Designing a minibinder against a fungal HPt domain protein

The target is a histidine phosphotransfer (HPt) domain-containing protein from the fungal family Mortierellaceae. Its site is mostly helical, with hydrophobic side chains bordered by acidic ones.

Target sequence: MTTIATHSEPAPQLVKVDNEVDDDVETDPEVDEDYEVNNEIIDHATFDQLLEMDDEEDHEFSKSLVWDYFGQAEQTFEDLNTAMSGLDFSELSRLGHFLKGSSAALGLVKIRESCERLQHYGSRKGPEGIETVPDNEAGELIRALLSQMRQEYDEASSYLKAIYEEQ

Starting binder, 74 residues: MPSDDEKDEFYELIIRRLRRLKEEGEIDEEVFDRLIDHIDIILDLFYYIKRMDVDTIEEFVDLFVSAIARIAFR

Predicted starting complex, target first:
């Protein structure tokens, strides 16, 4: 069946665009006074333990650790891009391991879970770490995941910076 | 065999060093207790951030001790 070149696309247009836009998270009214978003961006139970270690007025030590994380994360994204260009799956998985650990320690749950998935894809496994996938499919999954991880990091880093700038 | 065993070795070295600093009077008991109460979070964060910056565990211990000195010298 010699059909047209590019439209074996999903036959019925996907009718189920998610219609759960009932909750407008973009119109959250607590933008100025409350950066806490019910632990959706960071797990405050974990992060607040780091704050409690500091002087109550100063937080200079925890801030320095968080800024070290920002520097390491930015370098890690550069290194991930380099490893992706060379299709170095073992390096991608290694970088994912270290970013997972530091993100988990700060309570950055979304980044932690994305890094775990990166380790799976770097081992040529599917998202649950069970099925084997071909190298080129793993590469495409990783590229999309790196874009998602960057967005998760940008959200988390802006949130954390706002916490420390408010003080 | 990889970095996680190294992290456990780092834990032991750091806790031993903190005890020595307390015994020598370099940090007081309240600072020591606060550090120990949160040590798991501090060490995990420091390990995963800084391990990629250094080649040896000795360099890593030196970085950690330098960072702690800022809160110990108040």
């Amino acid at each position: 069946m010699t059909t047209i070149a590019t439209h074996s696309e999903p036959a019925p247009q996907l009718v189920k665009v998610d219609n759960e836009v009932d909750d407008d998270v973009e119109t959250d009214p607590e933008v100025d006074e409350d950066y806490e978003v019910n632990n959706e961006i960071i797990d405050h139970a974990t992060f607040d333990q780091l704050l409690e270690m500091d002087d109550e007025e100063d937080h200079e030590f925890s801030k320095s650790l968080v800024w070290d994380y920002f520097g390491q994360a930015e370098q890690t994204f550069e290194d991930l891009n380099t490893a992706m260009s060379g299709l170095d799956f073992s390096e991608l998985s290694r970088l994912g391991h270290f970013l997972k650990g530091s993100s988990a320690a700060l309570g950055l749950v979304k980044i932690r879970e994305s890094c775990e998935r990166l380790q799976h894809y770097g081992s040529r496994k599917g998202p649950e770490g069970i099925e084997t996938v071909p190298d080129n499919e793993a590469g495409e999954l990783i590229r999309a995941l790196l874009s998602q991880m960057r967005q998760e990091y940008d959200e988390a880093s802006s949130y954390l910076k706002a916490i420390y700038e408010e003080q | 065999m990889p970095s996680d065993d190294e992290k456990d070795e780092f834990y032991e070295l750091i806790i031993r060093r903190l005890r020595r600093l307390k015994e020598e009077g370099e940090i007081d008991e309240e600072v020591f207790d606060r550090l120990i109460d949160h040590i798991d979070i501090i060490l995990d964060l420091f390990y995963y951030i800084k391990r990629m910056d250094v080649d040896t565990i000795e360099e890593f211990v030196d970085l950690f001790v330098s960072a702690i000195a800022r809160i110990a010298f108040r």

The binder's second helix lies against target residues including Met53, Phe61, Leu65 and Phe98, and its third helix also meets Phe61. None of these binders has been made or assayed, so all structures and outcomes are predictions. Each trial edits the best binder so far, the parent sequence.

1. In the model, do Leu45Glu, Ile49Leu and Met52Phe tighten or loosen the complex? They loosen it greatly and are discarded. In the parent sequence, all three positions face the target from helix 2, with Leu45 among target Leu50, Leu65, Ala105 and Leu106. Burying a charge there is probably costly, but the variant has no reliable pose to confirm this.

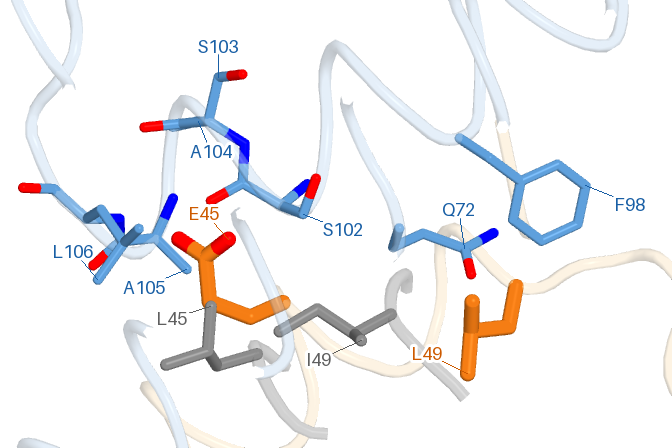
Leu45Glu and Ile49Leu overlaid on the parent's pose near target Gln72, Ala105 and Leu106, with old side chains gray, new ones orange and target residues blue. The close-ups each come from a single predicted structure, whose polar contacts are dashed; the description keeps to bonds found in a majority of the models.

2. How would Ile42Leu and Asp44Val change the interaction? They are predicted to weaken it, so the parent sequence stays. On helix 2, Ile42 rests against target Met53 and Phe61, while Asp44 only grazes target Ala105. The variant cannot be placed with confidence; leucine's different branching may fit less well.

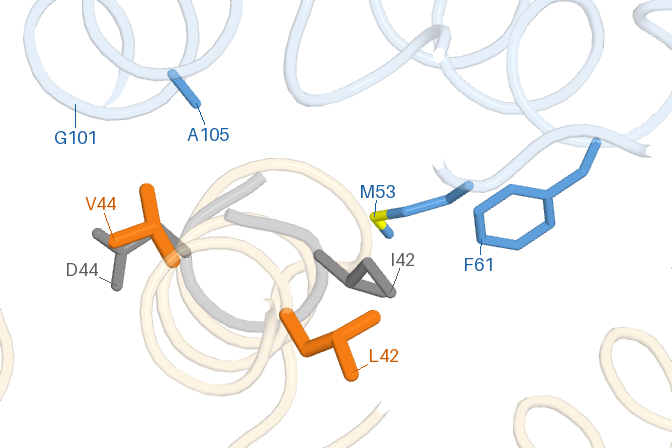
Ile42Leu and Asp44Val with target Met53, Phe61 and Ala105.

3. Do Lys7Leu, Leu45Val, Tyr48His and Ile71Tyr raise predicted binding? They do, and all four are carried forward. The smaller Val45 retains target Leu50, Leu65 and Ala105, while His48 keeps target Gly101 and Ser102 but leaves His97 and Phe98. On helix 3, Tyr71 reaches beyond target Phe61 to Glu60 and Ser64. Position 7, on helix 1, makes no lasting contact either way. The binder shifts, and its Ile49 gains target Leu65, Leu106 and a backbone hydrogen bond to Gln72. Smaller side chains may let helix 2 settle better, though no edit can be credited alone.

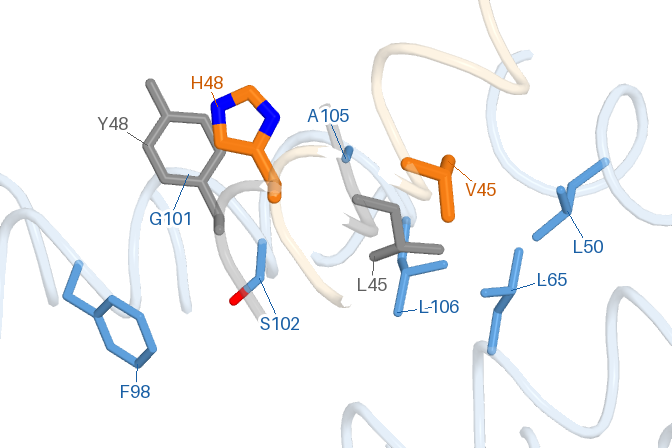
Leu45Val and Tyr48His with target Leu50, Leu65, Gly101, Ser102 and Ala105.

4. Are Ile41Phe and Arg74Lys tolerated without loss of predicted affinity? Yes, it even improves, and both are kept. On helix 2, Ile41 meets only target Gln49, whereas phenylalanine spans Thr46, Gln49 and Leu50, plausibly burying more surface. At the binder's tail, Lys74 brushes target Glu57, where arginine has no steady partner. Binder Arg51 also gains a hydrogen bond to the backbone of target Phe98.

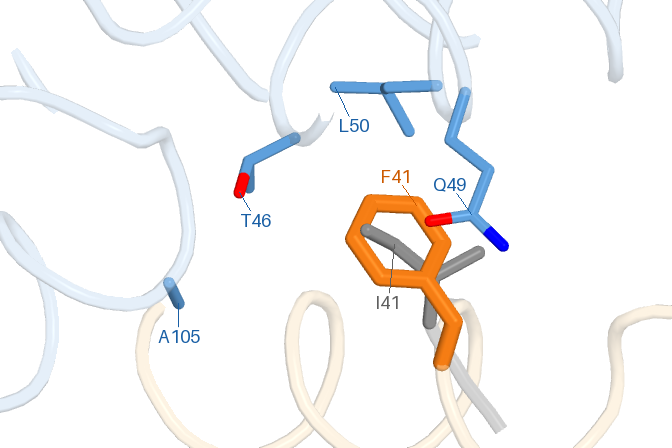
Ile41Phe with target Thr46, Gln49 and Leu50.

5. Do His38Asp and Ala72Lys make the binder hold the target better? No, predicted binding is far worse, and neither is kept. His38, on helix 2, lies against target Met53, while the binder's loop residue Ala72 has no steady contact. No dependable pose emerges, but an aspartate might be repelled by nearby target Glu52.

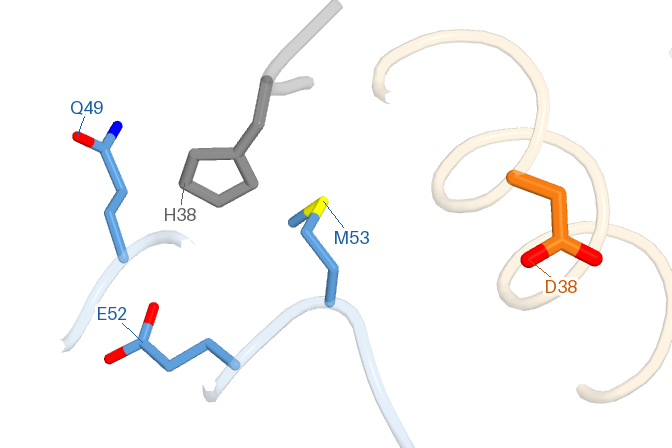
His38Asp overlaid on the parent's pose beside target Gln49, Glu52 and Met53.

6. Do Ser3Glu, His38Lys and Ile49Val tighten or loosen the modelled complex? They loosen it greatly, leaving no trustworthy pose, and the parent sequence stands. There, Ser3 on helix 1 has no regular partner, His38 meets target Met53, and Ile49 contacts target Leu65, Asp68 and Leu106. Valine, one carbon shorter, may underfill that space, but this trial cannot separate the edits.

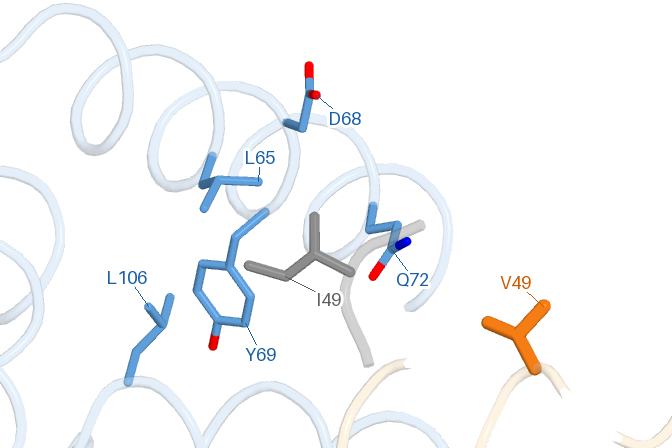
Ile49Val with target Leu65, Asp68, Gln72 and Leu106.

7. How would Asp44Val, Phe46Tyr and Ile68Leu change the interaction? They are predicted to strengthen it, and they enter the parent sequence. Val44 still only grazes target Ala105, Tyr46 on helix 2 keeps target Leu65 but loses Phe61, and Leu68 on helix 3 stays against target Phe61. Binder Phe73 gains a backbone hydrogen bond with target Met53, but other contacts vanish, including Val45's with target Leu50, so the gain has no clear explanation. The acceptance of Asp44Val here casts suspicion on Ile42Leu in trial 2.

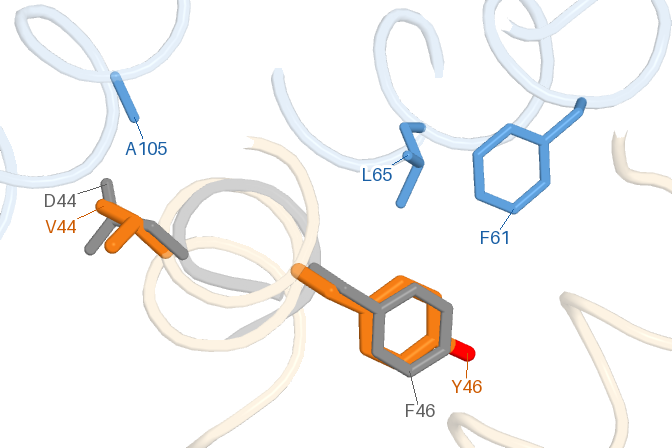
Phe46Tyr and Asp44Val with target Phe61, Leu65 and Ala105.

8. Do Val45Thr and Tyr46His raise predicted binding? They don't; they lower it sharply and are dropped. In the parent sequence, Val45 touches target Ala105 and Tyr46 covers target Leu65. The variant's placement is uncertain, but more polar side chains probably suit this greasy patch poorly.

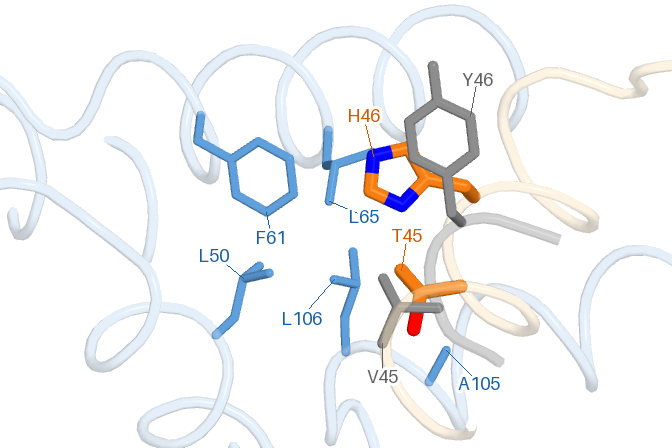
Val45Thr and Tyr46His with target Leu50, Phe61, Leu65 and Ala105.

9. Are Phe41Ser and Lys74Ala tolerated without loss of affinity? No, much predicted affinity is lost, along with any reliable pose, and both are rejected. Serine is probably too small to replace Phe41 against target Gln49 and Leu50. Lys74 now hydrogen-bonds to target Asp55 and Glu56, but backbone to backbone, which alanine could in principle also do.

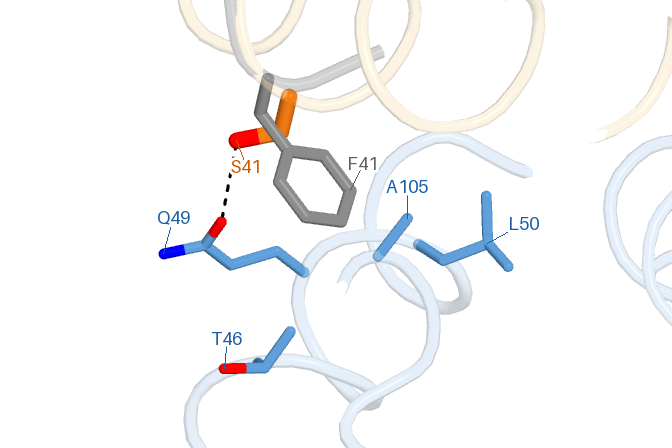
Phe41Ser with target Thr46, Gln49 and Leu50.

10. Do Arg34Tyr, Ile49Val and Leu68Ala make the design bind better? No, computed binding is far worse, and the parent sequence stays. Tyrosine cannot form the salt bridge from Arg34, on helix 2, to target Asp55. The other edits trim side chains lying against target Leu65 and Leu106, and against Phe61, respectively. With no credible pose, any of them could be responsible.

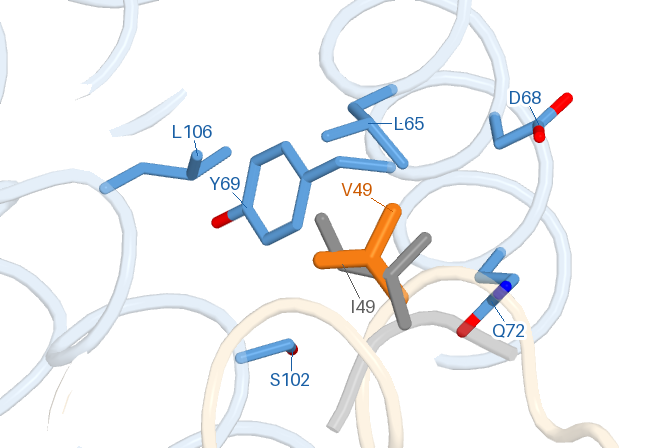
Ile49Val with target Leu65, Asp68, Tyr69 and Leu106.

11. In the model, do Tyr71Phe and Lys74Gln tighten or loosen the complex? They loosen it greatly and are set aside. Phe71 keeps tyrosine's contacts with target Glu60 and Phe61, and binder Ile49 gains target Tyr69. Gln74, however, loses the backbone bonds to target Asp55 and Glu56 and merely brushes Asp55. A released tail may explain the loss, though the missing hydroxyl could also matter.

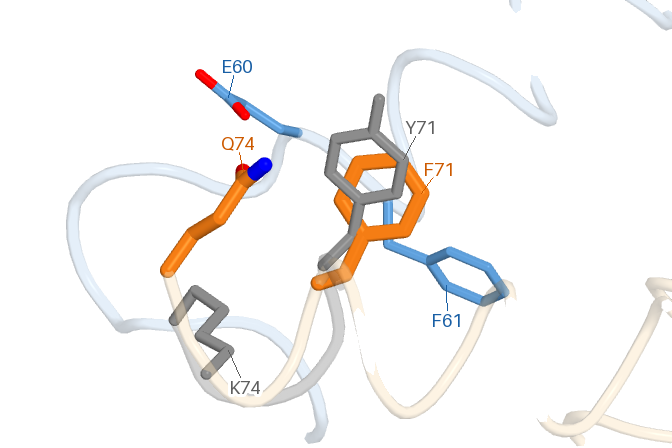
Tyr71Phe and Lys74Gln with target Glu60 and Phe61.

12. How would His48Ser and Lys74Glu change the interaction? They are expected to weaken it severely, so neither is kept. His48 sits against target Gly101, Ser102 and Ala105, which serine scarcely reaches. Glu74 loses hold of the target, and binder Phe73 loses its backbone bond with target Met53, although Val45 regains target Leu50. The target's acidic loop plausibly repels a negative tail.

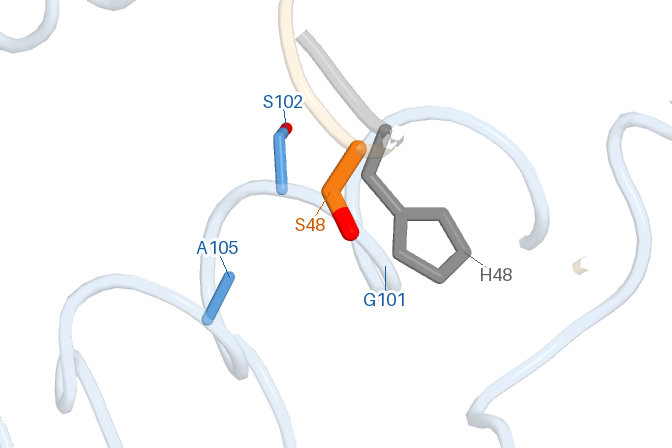
His48Ser, with the parent overlaid on the new pose, beside target Gly101, Ser102 and Ala105.

13. Do Phe41Tyr, Leu68Glu, Tyr71Lys and Lys74Arg raise predicted binding? They don't; it falls steeply, and all are discarded. Leu68 and Tyr71 both cover target Phe61, so putting charges there is the likeliest harm. No pose is dependable, however, and the milder edits at 41, beside target Leu50, and 74, beside the acidic loop, cannot be cleared.

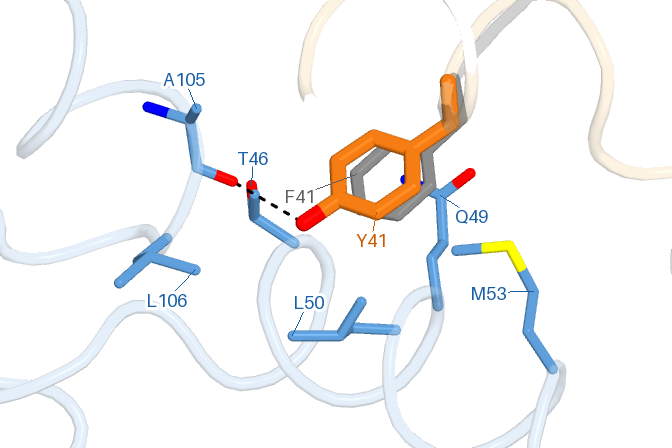
Phe41Tyr with target Thr46, Gln49, Leu50 and Met53.

14. Are Arg51Asn and Phe73Gln tolerated without loss of affinity? No, predicted affinity drops heavily, and the parent sequence remains. Arg51, on helix 2, only skims target Phe98, whereas Phe73 in the tail lies against target Met53 and bonds to its backbone. Losing a ring against methionine seems the greater cost, though the variant's pose is unresolved.

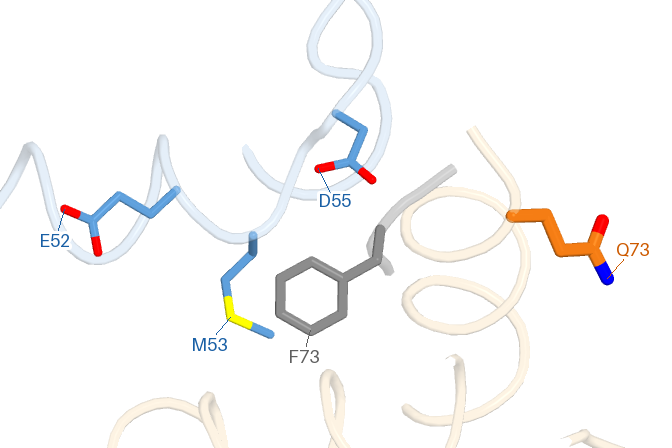
Phe73Gln overlaid on the parent's pose near target Glu52, Met53 and Asp55.

15. Do Phe41Leu, Ile49Leu and Lys50Glu help the binder grip the target? No, modelled binding is far worse, with no convincing pose, and they are dropped. Lys50, on helix 2, forms a salt bridge with target Asp68, which glutamate would probably repel. The leucines may also disturb packing against target Leu50 and Leu65.

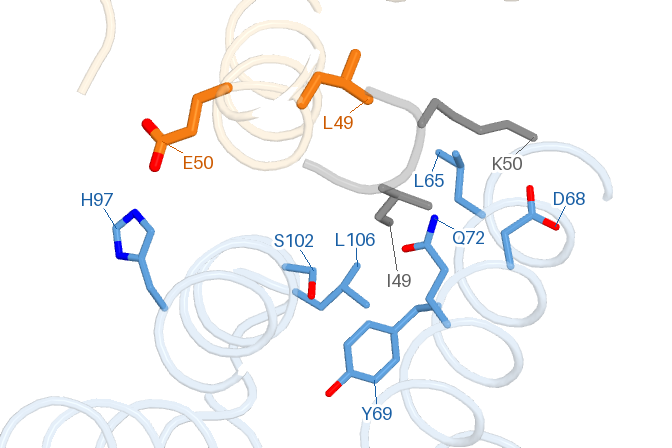
Ile49Leu and Lys50Glu overlaid on the parent's pose near target Leu65, Asp68 and Leu106.

16. Do Ser3Glu and His38Lys tighten or loosen the modelled complex? They tighten it, and both are kept. The pose shifts, and Lys38 retains target Met53 while adding packing and a salt bridge with target Glu52. Glu3 only grazes target His97, so lysine is the likelier contributor, though it is not tested alone. The same pair accompanies Ile49Val in trial 6, which suggests valine does the damage there, albeit in a different parent sequence.

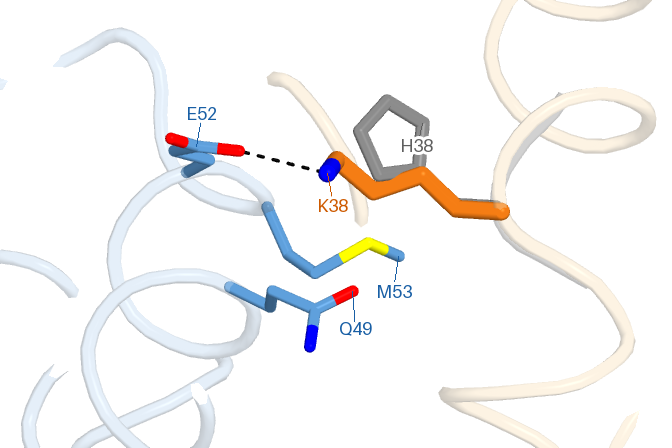
His38Lys with target Gln49, Glu52 and Met53.

The best design carries the edits of trials 3, 4, 7 and 16, and is predicted to bind far better than the starting binder.

Final sequence: MPEDDELDEFYELIIRRLRRLKEEGEIDEEVFDRLIDKIDFILVVYYHIKRMDVDTIEEFVDLFVSALARYAFK

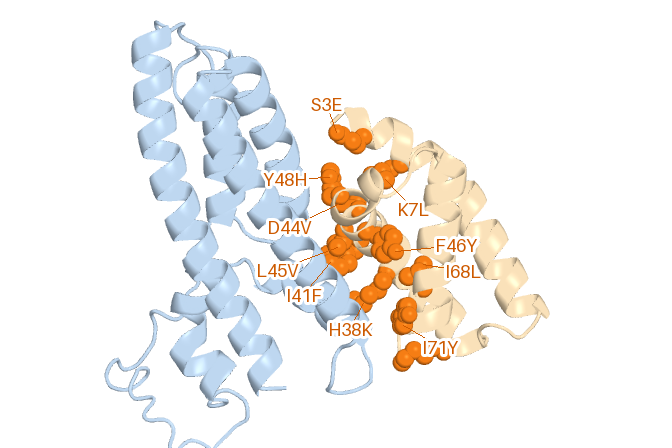
The whole final complex, with the target pale blue, the binder pale orange and side chains that differ from the start as orange spheres.

So what does this target want? The predictions favor a hydrophobic face on binder helix 2: Phe41 against target Leu50, Ile42 against Met53 and Phe61, a compact Val45 against Ala105, Tyr46 against Leu65, and Ile49 against Leu65 and Leu106. Binder His48 covers target Gly101 and Ser102, while binder Leu68 and Tyr71 share target Phe61.

Around that core, they favor positive side chains, with binder Arg34, Lys38 and Lys50 pairing with target Asp55, Glu52 and Asp68, respectively. They also favor a tail whose Phe73 and Lys74 bond to the target's backbone at Met53, Asp55 and Glu56.

Because the edits come in groups, each preference is an inference. Still, the predictions argue against polar or charged replacements on the hydrophobic patch, negative charges facing the acidic rim, much smaller residues at binder positions 41, 48 and 68, and even close substitutes for the binder's Ile42 and Ile49.